# Substitutions in a minibinder against 3-isopropylmalate dehydratase

The target is 3-isopropylmalate dehydratase from Sphingomonadales.

Target sequence: MPGFTPFTAPAFVLAEDDVDTDIIFPARFLLHTERKGLGRFAFHDRPALLEAYEAAGKPPVLLAGANFGCGSSREHAVWSLDGMGLTAVFAPSFGEIFRGNCANNGMVAGMMEPATLAALQALAKTGNDLAIDLAAQTVTCAGQEFAFTVPDSDREMLLAGWNNTTRILALHGQDITAFEKAQRSAAPWLWTEETEA

Starting binder sequence: GSFFDLDDEKDKIKYAAFRNLSNSIYKYIKEDGDDEEEKEYLLDKFKEIKDNPDDIEETIKEILKKVDSKEIKEELRVFKFLYFNP

Folding the sequences together gives this model.
Amino acid sequence: MPGFTPFTAPAFVLAEDDVDTDIIFPARFLLHTERKGLGRFAFHDRPALLEAYEAAGKPPVLLAGANFGCGSSREHAVWSLDGMGLTAVFAPSFGEIFRGNCANNGMVAGMMEPATLAALQALAKTGNDLAIDLAAQTVTCAGQEFAFTVPDSDREMLLAGWNNTTRILALHGQDITAFEKAQRSAAPWLWTEETEA
Amino acid sequence: GSFFDLDDEKDKIKYAAFRNLSNSIYKYIKEDGDDEEEKEYLLDKFKEIKDNPDDIEETIKEILKKVDSKEIKEELRVFKFLYFNP
Repeated sequence: MPGFTPFTAPAFVLAEDDVDTDIIFPARFLLHTERKGLGRFAFHDRPALLEAYEAAGKPPVLLAGANFGCGSSREHAVWSLDGMGLTAVFAPSFGEIFRGNCANNGMVAGMMEPATLAALQALAKTGNDLAIDLAAQTVTCAGQEFAFTVPDSDREMLLAGWNNTTRILALHGQDITAFEKAQRSAAPWLWTEETEA
Repeated sequence: GSFFDLDDEKDKIKYAAFRNLSNSIYKYIKEDGDDEEEKEYLLDKFKEIKDNPDDIEETIKEILKKVDSKEIKEELRVFKFLYFNP
């Protein structure tokens, strides 16, 4: 997964609070067997929202209300938002597990103070693009700078293009190698193939 | 599930490792993988884990023997590190 680089894009405003993971990805689609296209289920029960989003040209940035992604821990919500074209969400707060799932999938979940976000939403609604810089933790819009925060570990993952697995490989590679060497001695049944790299 | 005692710190780490693996395999099956036989195999094996969680070690061993995907091997390598070295 490529690391974050600064970009400029339009934003879509969904100022509703408490948009939970069932609103984002209805649970009835969990049993869906199709291989691709989880984005087609995003906001499936909100057709007016989807119509407005498409009419706005499918902006890759969402300016949301408080507690975005609250509810269940299912990663499908983030997968569906990614599949519909979102790369960044800014809100006053997030469901904590949802925010971690965003980082695991290369999606910026930036926390903004409510007044800061409200000012940014007003500028976005009048057709101003947002310049997003994750390293600086700023959005620039119409010549104004808007600060946001992302937890330090999530920011590191997003800048590096890591998911949870590749982060551990990158940061703990020597520990993993030492563990594998010790485990081959202690638990040989896990290493019957003789082909480990 | 009932297999993990979530009041125990080591079981919390094991549960998180298992959840990460399960999600990564699911995403591989739904989005990233292009080998239909491997996907069908992985789907069946992860259903087996859900039905028989006491057998997780043996099922992981079977998956490692059959799967060629670098992505899945990396996921399993990290899973083994976290699950057996909490």

All structures and binding effects described here are computed estimates, which only experiments could confirm.

## 1. K80Q

K80Q, in the binder's fourth helix, gives a predicted gain over the starting design. The lysine packs against target W191, whereas the glutamine only grazes target F179 and Q183. Elsewhere, binder E57 and K61 form hydrogen bonds to target Q183 and binder F81 reaches target H172, although binder R77 loses some packing. The benefit may therefore come from how the neighbors settle. This mutant becomes the baseline.

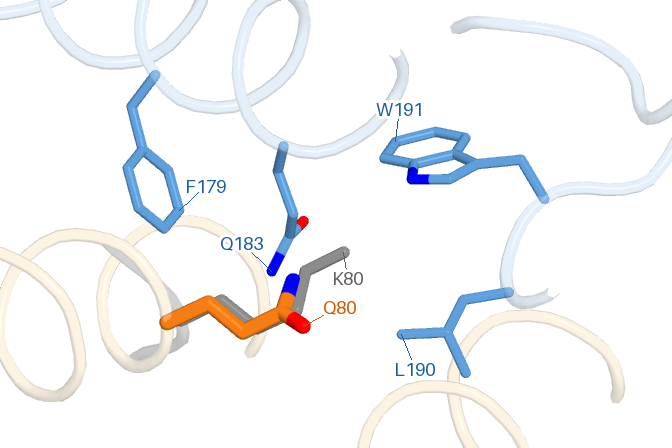
K80Q with target F179, Q183, L190 and W191, showing the old side chain in gray, the new one in orange and the target's residues in blue. The close-ups each come from a single predicted structure, whose polar contacts are dashed; the description keeps to bonds found in a majority of the models.

## 2. E57Q

In the third helix, E57Q leaves predicted binding about the same. Glutamine keeps the packing against target L190 but loses the hydrogen bond to target Q183, as does binder K61. These bonds may be dispensable, or offset by new contacts such as a hydrogen bond from binder K27 to target N105. The baseline keeps E57.

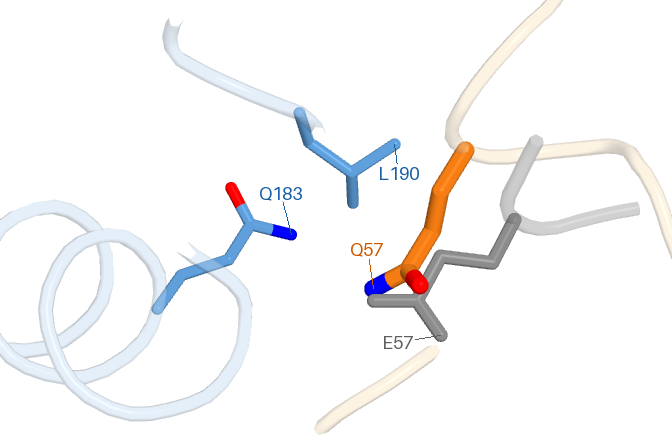
E57Q beside target Q183 and L190.

## 3. N23F

N23F, in the first helix, is computed to be strongly unfavorable. The asparagine hydrogen-bonds to target E75 and packs against target W79. With phenylalanine, the binder has no reliable placement on the target, so there are no new contacts to interpret. A bulky ring that cannot donate a hydrogen bond plausibly suits this polar site poorly. N23 stays.

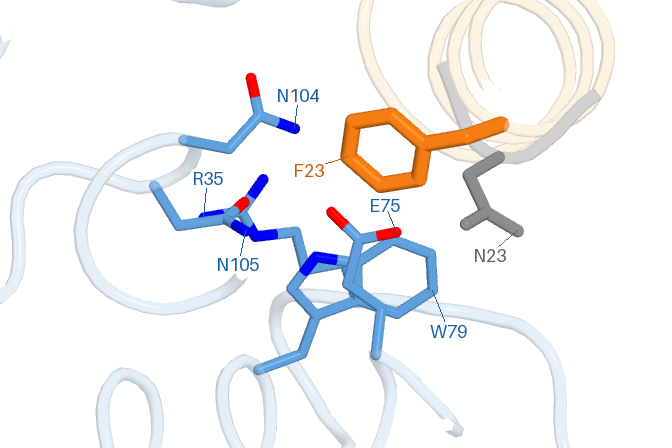
N23F among target R35, E75, W79, N104 and N105.

## 4. Q80M

Returning to position 80, Q80M is computed to be neutral. Methionine, like glutamine, makes only glancing contact with target F179 and Q183. The amide thus seems inessential, and the earlier gain may owe more to removing lysine than to adding glutamine. Q80 remains in the baseline.

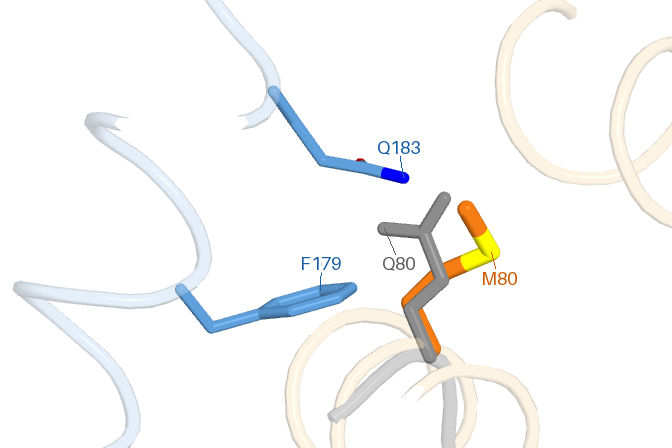
Q80M near target F179 and Q183.

## 5. E75G

E75G, in the binder's fourth helix, brings no clear predicted change. The glutamate hydrogen-bonds to and packs against target T165, which glycine scarcely reaches. The binder shifts: its N23 and K27 leave target W79, while its R19 and S24 form hydrogen bonds to target N101 and T165, respectively. These exchanges may roughly cancel. The baseline is unchanged.

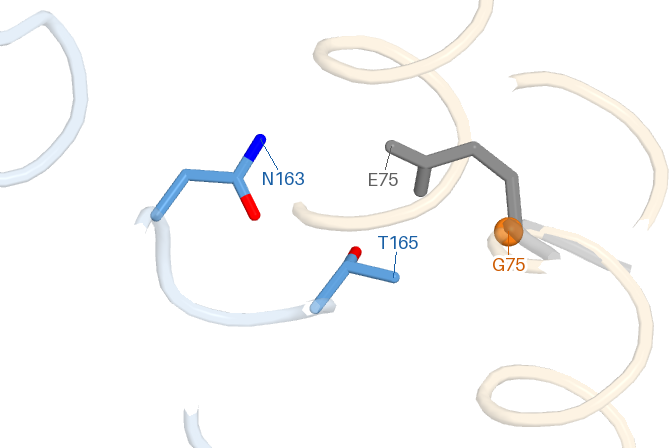
E75G with target N163 and T165.

## 6. N20D

A predicted loss follows from N20D in the first helix. The asparagine hydrogen-bonds to target N164 and T165, while aspartate holds no stable contact. Binder N23 also loses its bond to target E75, and binder F81 its packing on target H172. Aspartate has nearly the same shape but is charged and lacks the amide's hydrogen bond donor, either of which could explain the loss. N20 is retained.

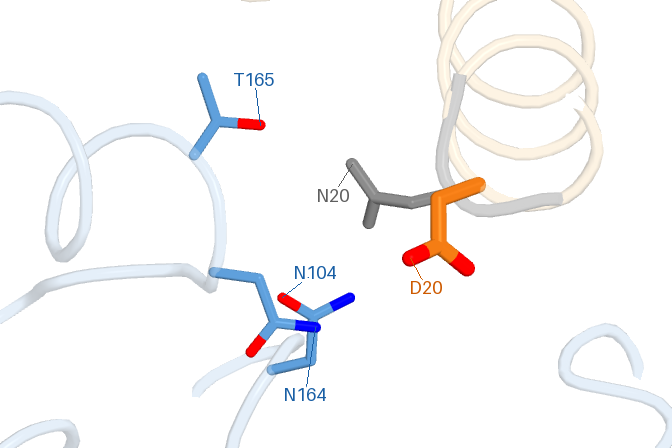
N20D beside target N104, N164 and T165.

## 7. N85R

N85R, in the binder's C-terminal loop, produces a large predicted gain. Both side chains pack against target F179, and the new contacts arise at the other end of the chain. Binder S2 hydrogen-bonds to target R167, and binder F4 packs against target N164 and I168. Arginine's flat guanidinium group can lie well against an aromatic ring, but the contacts do not show why the N-terminus engages. The baseline now carries K80Q+N85R.

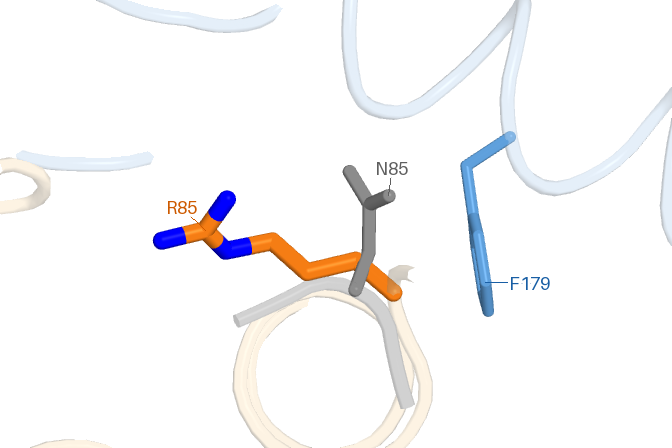
N85R next to target F179.

## 8. Y26E

In the first helix, Y26E is computed to be favorable. Glutamate preserves the tyrosine's packing against target H76 and W79 and adds a hydrogen bond to that histidine. Hydrogen bonds also form from binder N20 to target N164, binder K27 to target N105, and binder K30 to the backbone of target L30, while binder S2 releases target R167. The carboxylate probably supplies a polar partner for the histidine while the aliphatic stem still packs. The baseline becomes K80Q+N85R+Y26E.

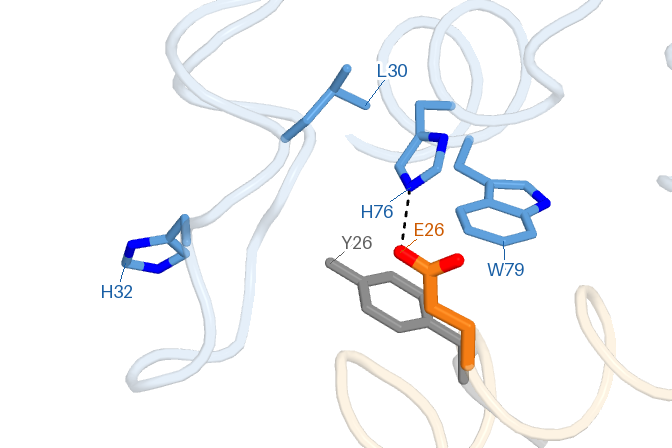
Y26E with target L30, H32, H76 and W79.

## 9. G33P

G33P, in the loop after the first helix, carries a predicted loss. Glycine only brushes target K36, and proline only brushes target R35. Elsewhere, binder E31 loses its hydrogen bond to the backbone of target L38, and binder F3 and L6 leave target N164 and H172. Proline restricts the backbone and may disturb a turn that glycine permits. G33 stays.

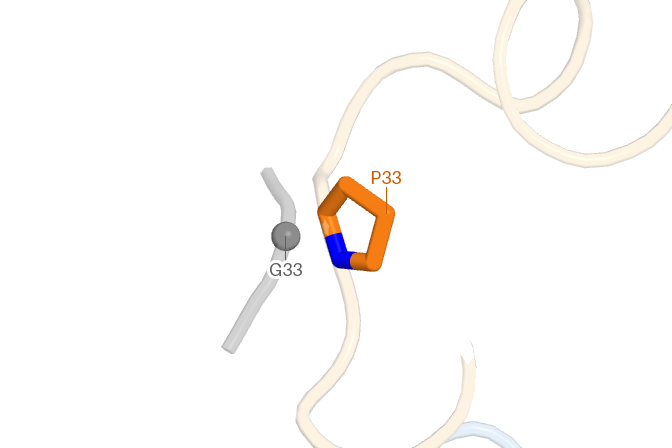
G33P, with no target residue close enough to be drawn.

## 10. K30V

Near the end of the first helix, K30V is computed to be unfavorable. Lysine donates hydrogen bonds to the backbone of target L30 and H32. Valine instead packs against target T33 and L38, and binder F3 loses contact with target N164. Nonpolar packing appears to be a poor replacement for a long side chain that reaches backbone carbonyls. The baseline keeps K30.

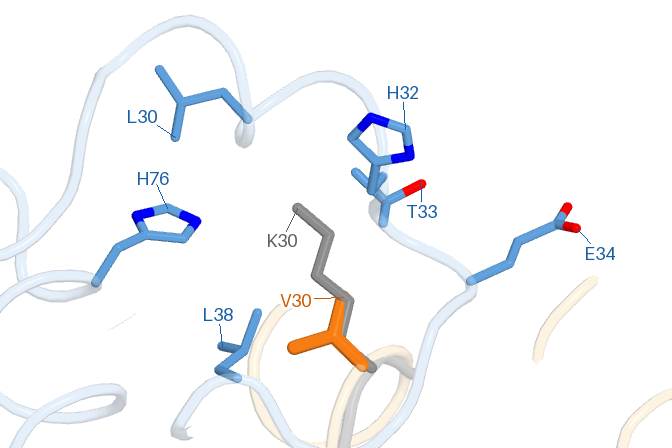
K30V among target L30, H32, T33, E34, L38 and H76.

## 11. F18L

Predicted binding hardly moves with F18L. Neither side chain at this first-helix position makes lasting contact with the target, which probably explains the tolerance. The salt bridge between binder D34 and target K36 disappears at no evident cost. F18 is kept.

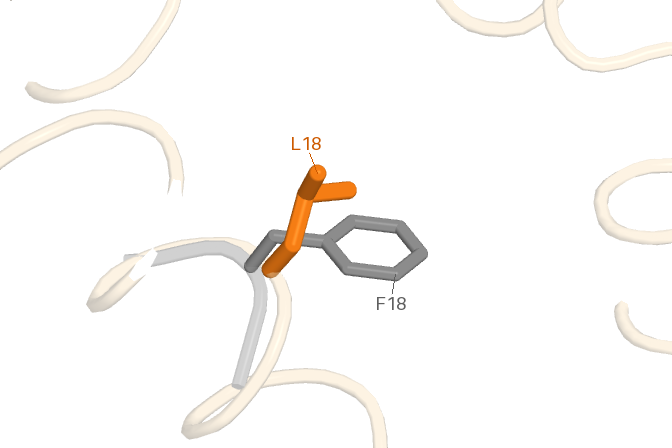
F18L, with no target residue near enough to be shown.

## 12. E74D

E74D, in the fourth helix, yields neither a predicted gain nor a loss. Both acids pack against target L169, so this contact seems not to need glutamate's extra methylene. The baseline stands.

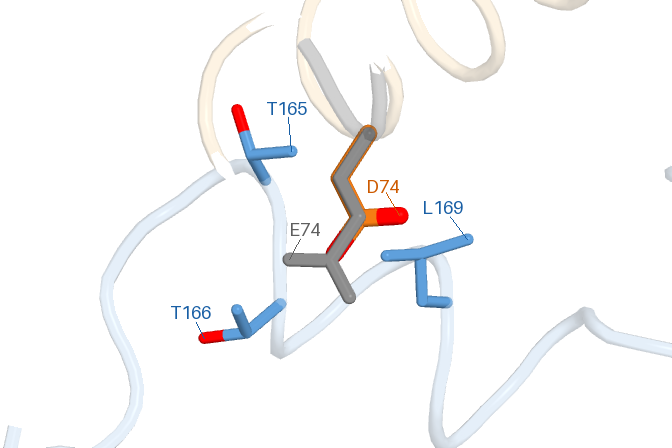
E74D near target T165, T166 and L169.

## 13. E75D

The same shortening at the next binder position, E75D, causes a large predicted loss. Aspartate still hydrogen-bonds to and packs against target T165, but the binder moves. Its R19 gains polar contacts with target S73, E75 and N101, while its F3, F4 and L6 lose packing on target N164, I168 and H172. Perhaps the shorter acid keeps its bond only by pulling the binder out of position. Movement alone is an incomplete explanation, since glycine also shifts the binder, on an earlier baseline, without penalty. Binder E75 stays.

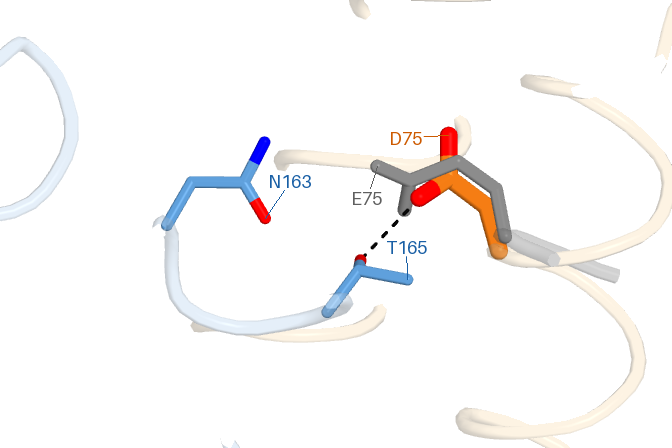
E75D beside target N163 and T165.

## 14. E75A

E75A is computed to be neutral. Alanine makes only faint contact with target T165, and binder N20 loses its hydrogen bond to target N164. Together with the glycine mutant, this suggests that the glutamate's bond is optional and that aspartate introduces a problem of its own. The baseline is unchanged.

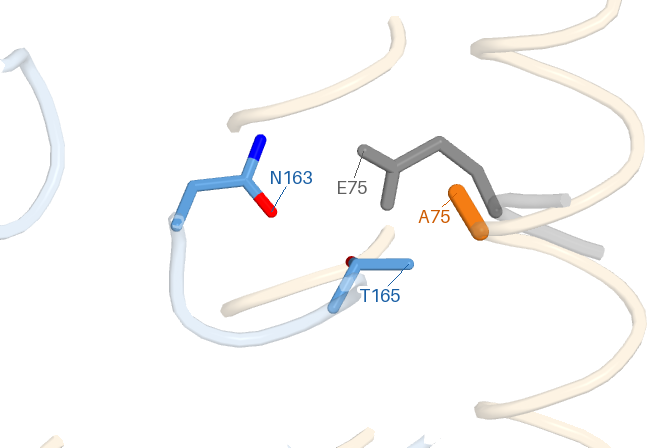
E75A with target N163 and T165.

## 15. D34R

Reversing a loop charge with D34R makes little predicted difference. The aspartate's salt bridge to target K36 is lost, and arginine finds no stable partner. Binder E31 also leaves target L38, while binder K30 packs against it. The salt bridge apparently contributes little, consistent with the F18L mutant. D34 remains.

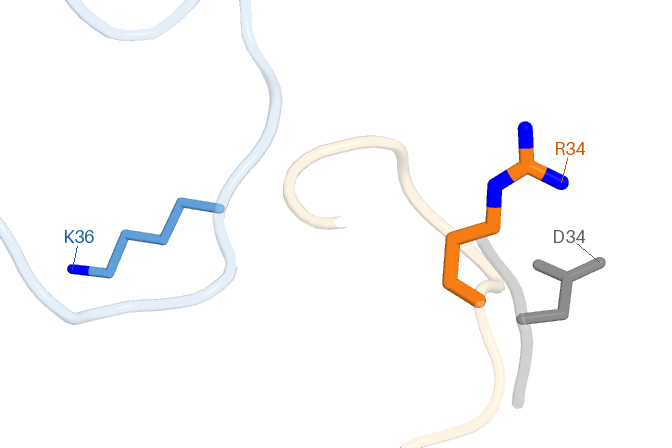
D34R near target K36.

## 16. K30R

With K30R, computed binding is essentially unchanged. Arginine loses the hydrogen bond to the backbone of target L30 but keeps the one to target H32. It also packs against target L38, and its main chain bonds to that of target K36. Unlike valine, it is a long, positively charged donor, which may be what this site needs. The baseline retains lysine.

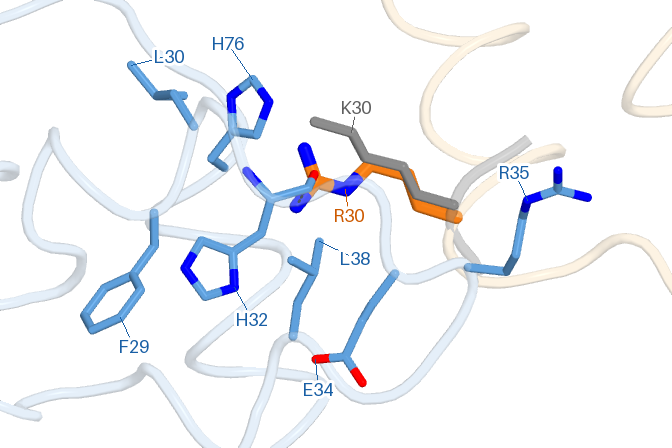
K30R among target F29, L30, H32, E34, R35, L38 and H76.

## 17. R85K

R85K is computed to be unfavorable. Arginine packs against target F179, whereas lysine hardly reaches it. Binder L6 and F81 also lose packing on target H172 and I168, respectively. Positive charge alone is thus insufficient, and arginine's advantage over both lysine and asparagine may lie in combining length with a broad, flat tip. R85 stays.

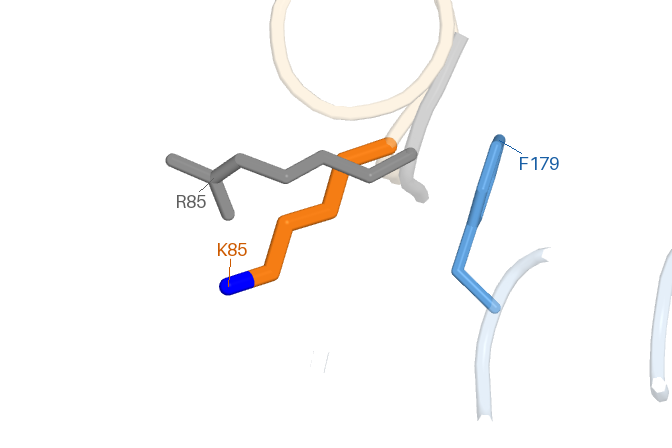
R85K next to target F179.

## What this target wants from a binder

The best design is Y26E+K80Q+N85R, a large predicted gain over the start, with a confidently modelled interface.

Final binder sequence: GSFFDLDDEKDKIKYAAFRNLSNSIEKYIKEDGDDEEEKEYLLDKFKEIKDNPDDIEETIKEILKKVDSKEIKEELRVFQFLYFRP

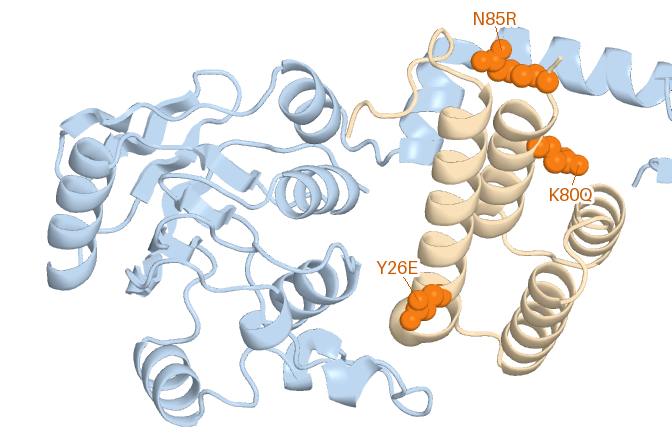
The whole final complex, with the target in pale blue, the binder in pale orange and the side chains that differ from the start as orange spheres.

On one side of the interface, the predictions favor polar side chains along the binder's first helix. These are asparagine at 20 for target N164 and T165, asparagine at 23 for target E75 and W79, glutamate at 26 for target H76, and lysine or arginine at 30 for the target backbone around H32.

On the other side, the modelled interface relies on packing. Binder V78, F81 and F84 cover the target helix from T165 to F179, joined by binder F3, F4 and L6, though none of these is tested by substitution. The predictions favor arginine at binder position 85, against target F179, and uncharged glutamine or methionine at 80.

Binder positions 18, 34, 57 and 74 tolerate the substitutions tried, and 75 accepts glycine or alanine. The predictions argue most strongly against phenylalanine at 23 and aspartate at 75, and also against aspartate at 20, valine at 30, proline at 33 and lysine at 85.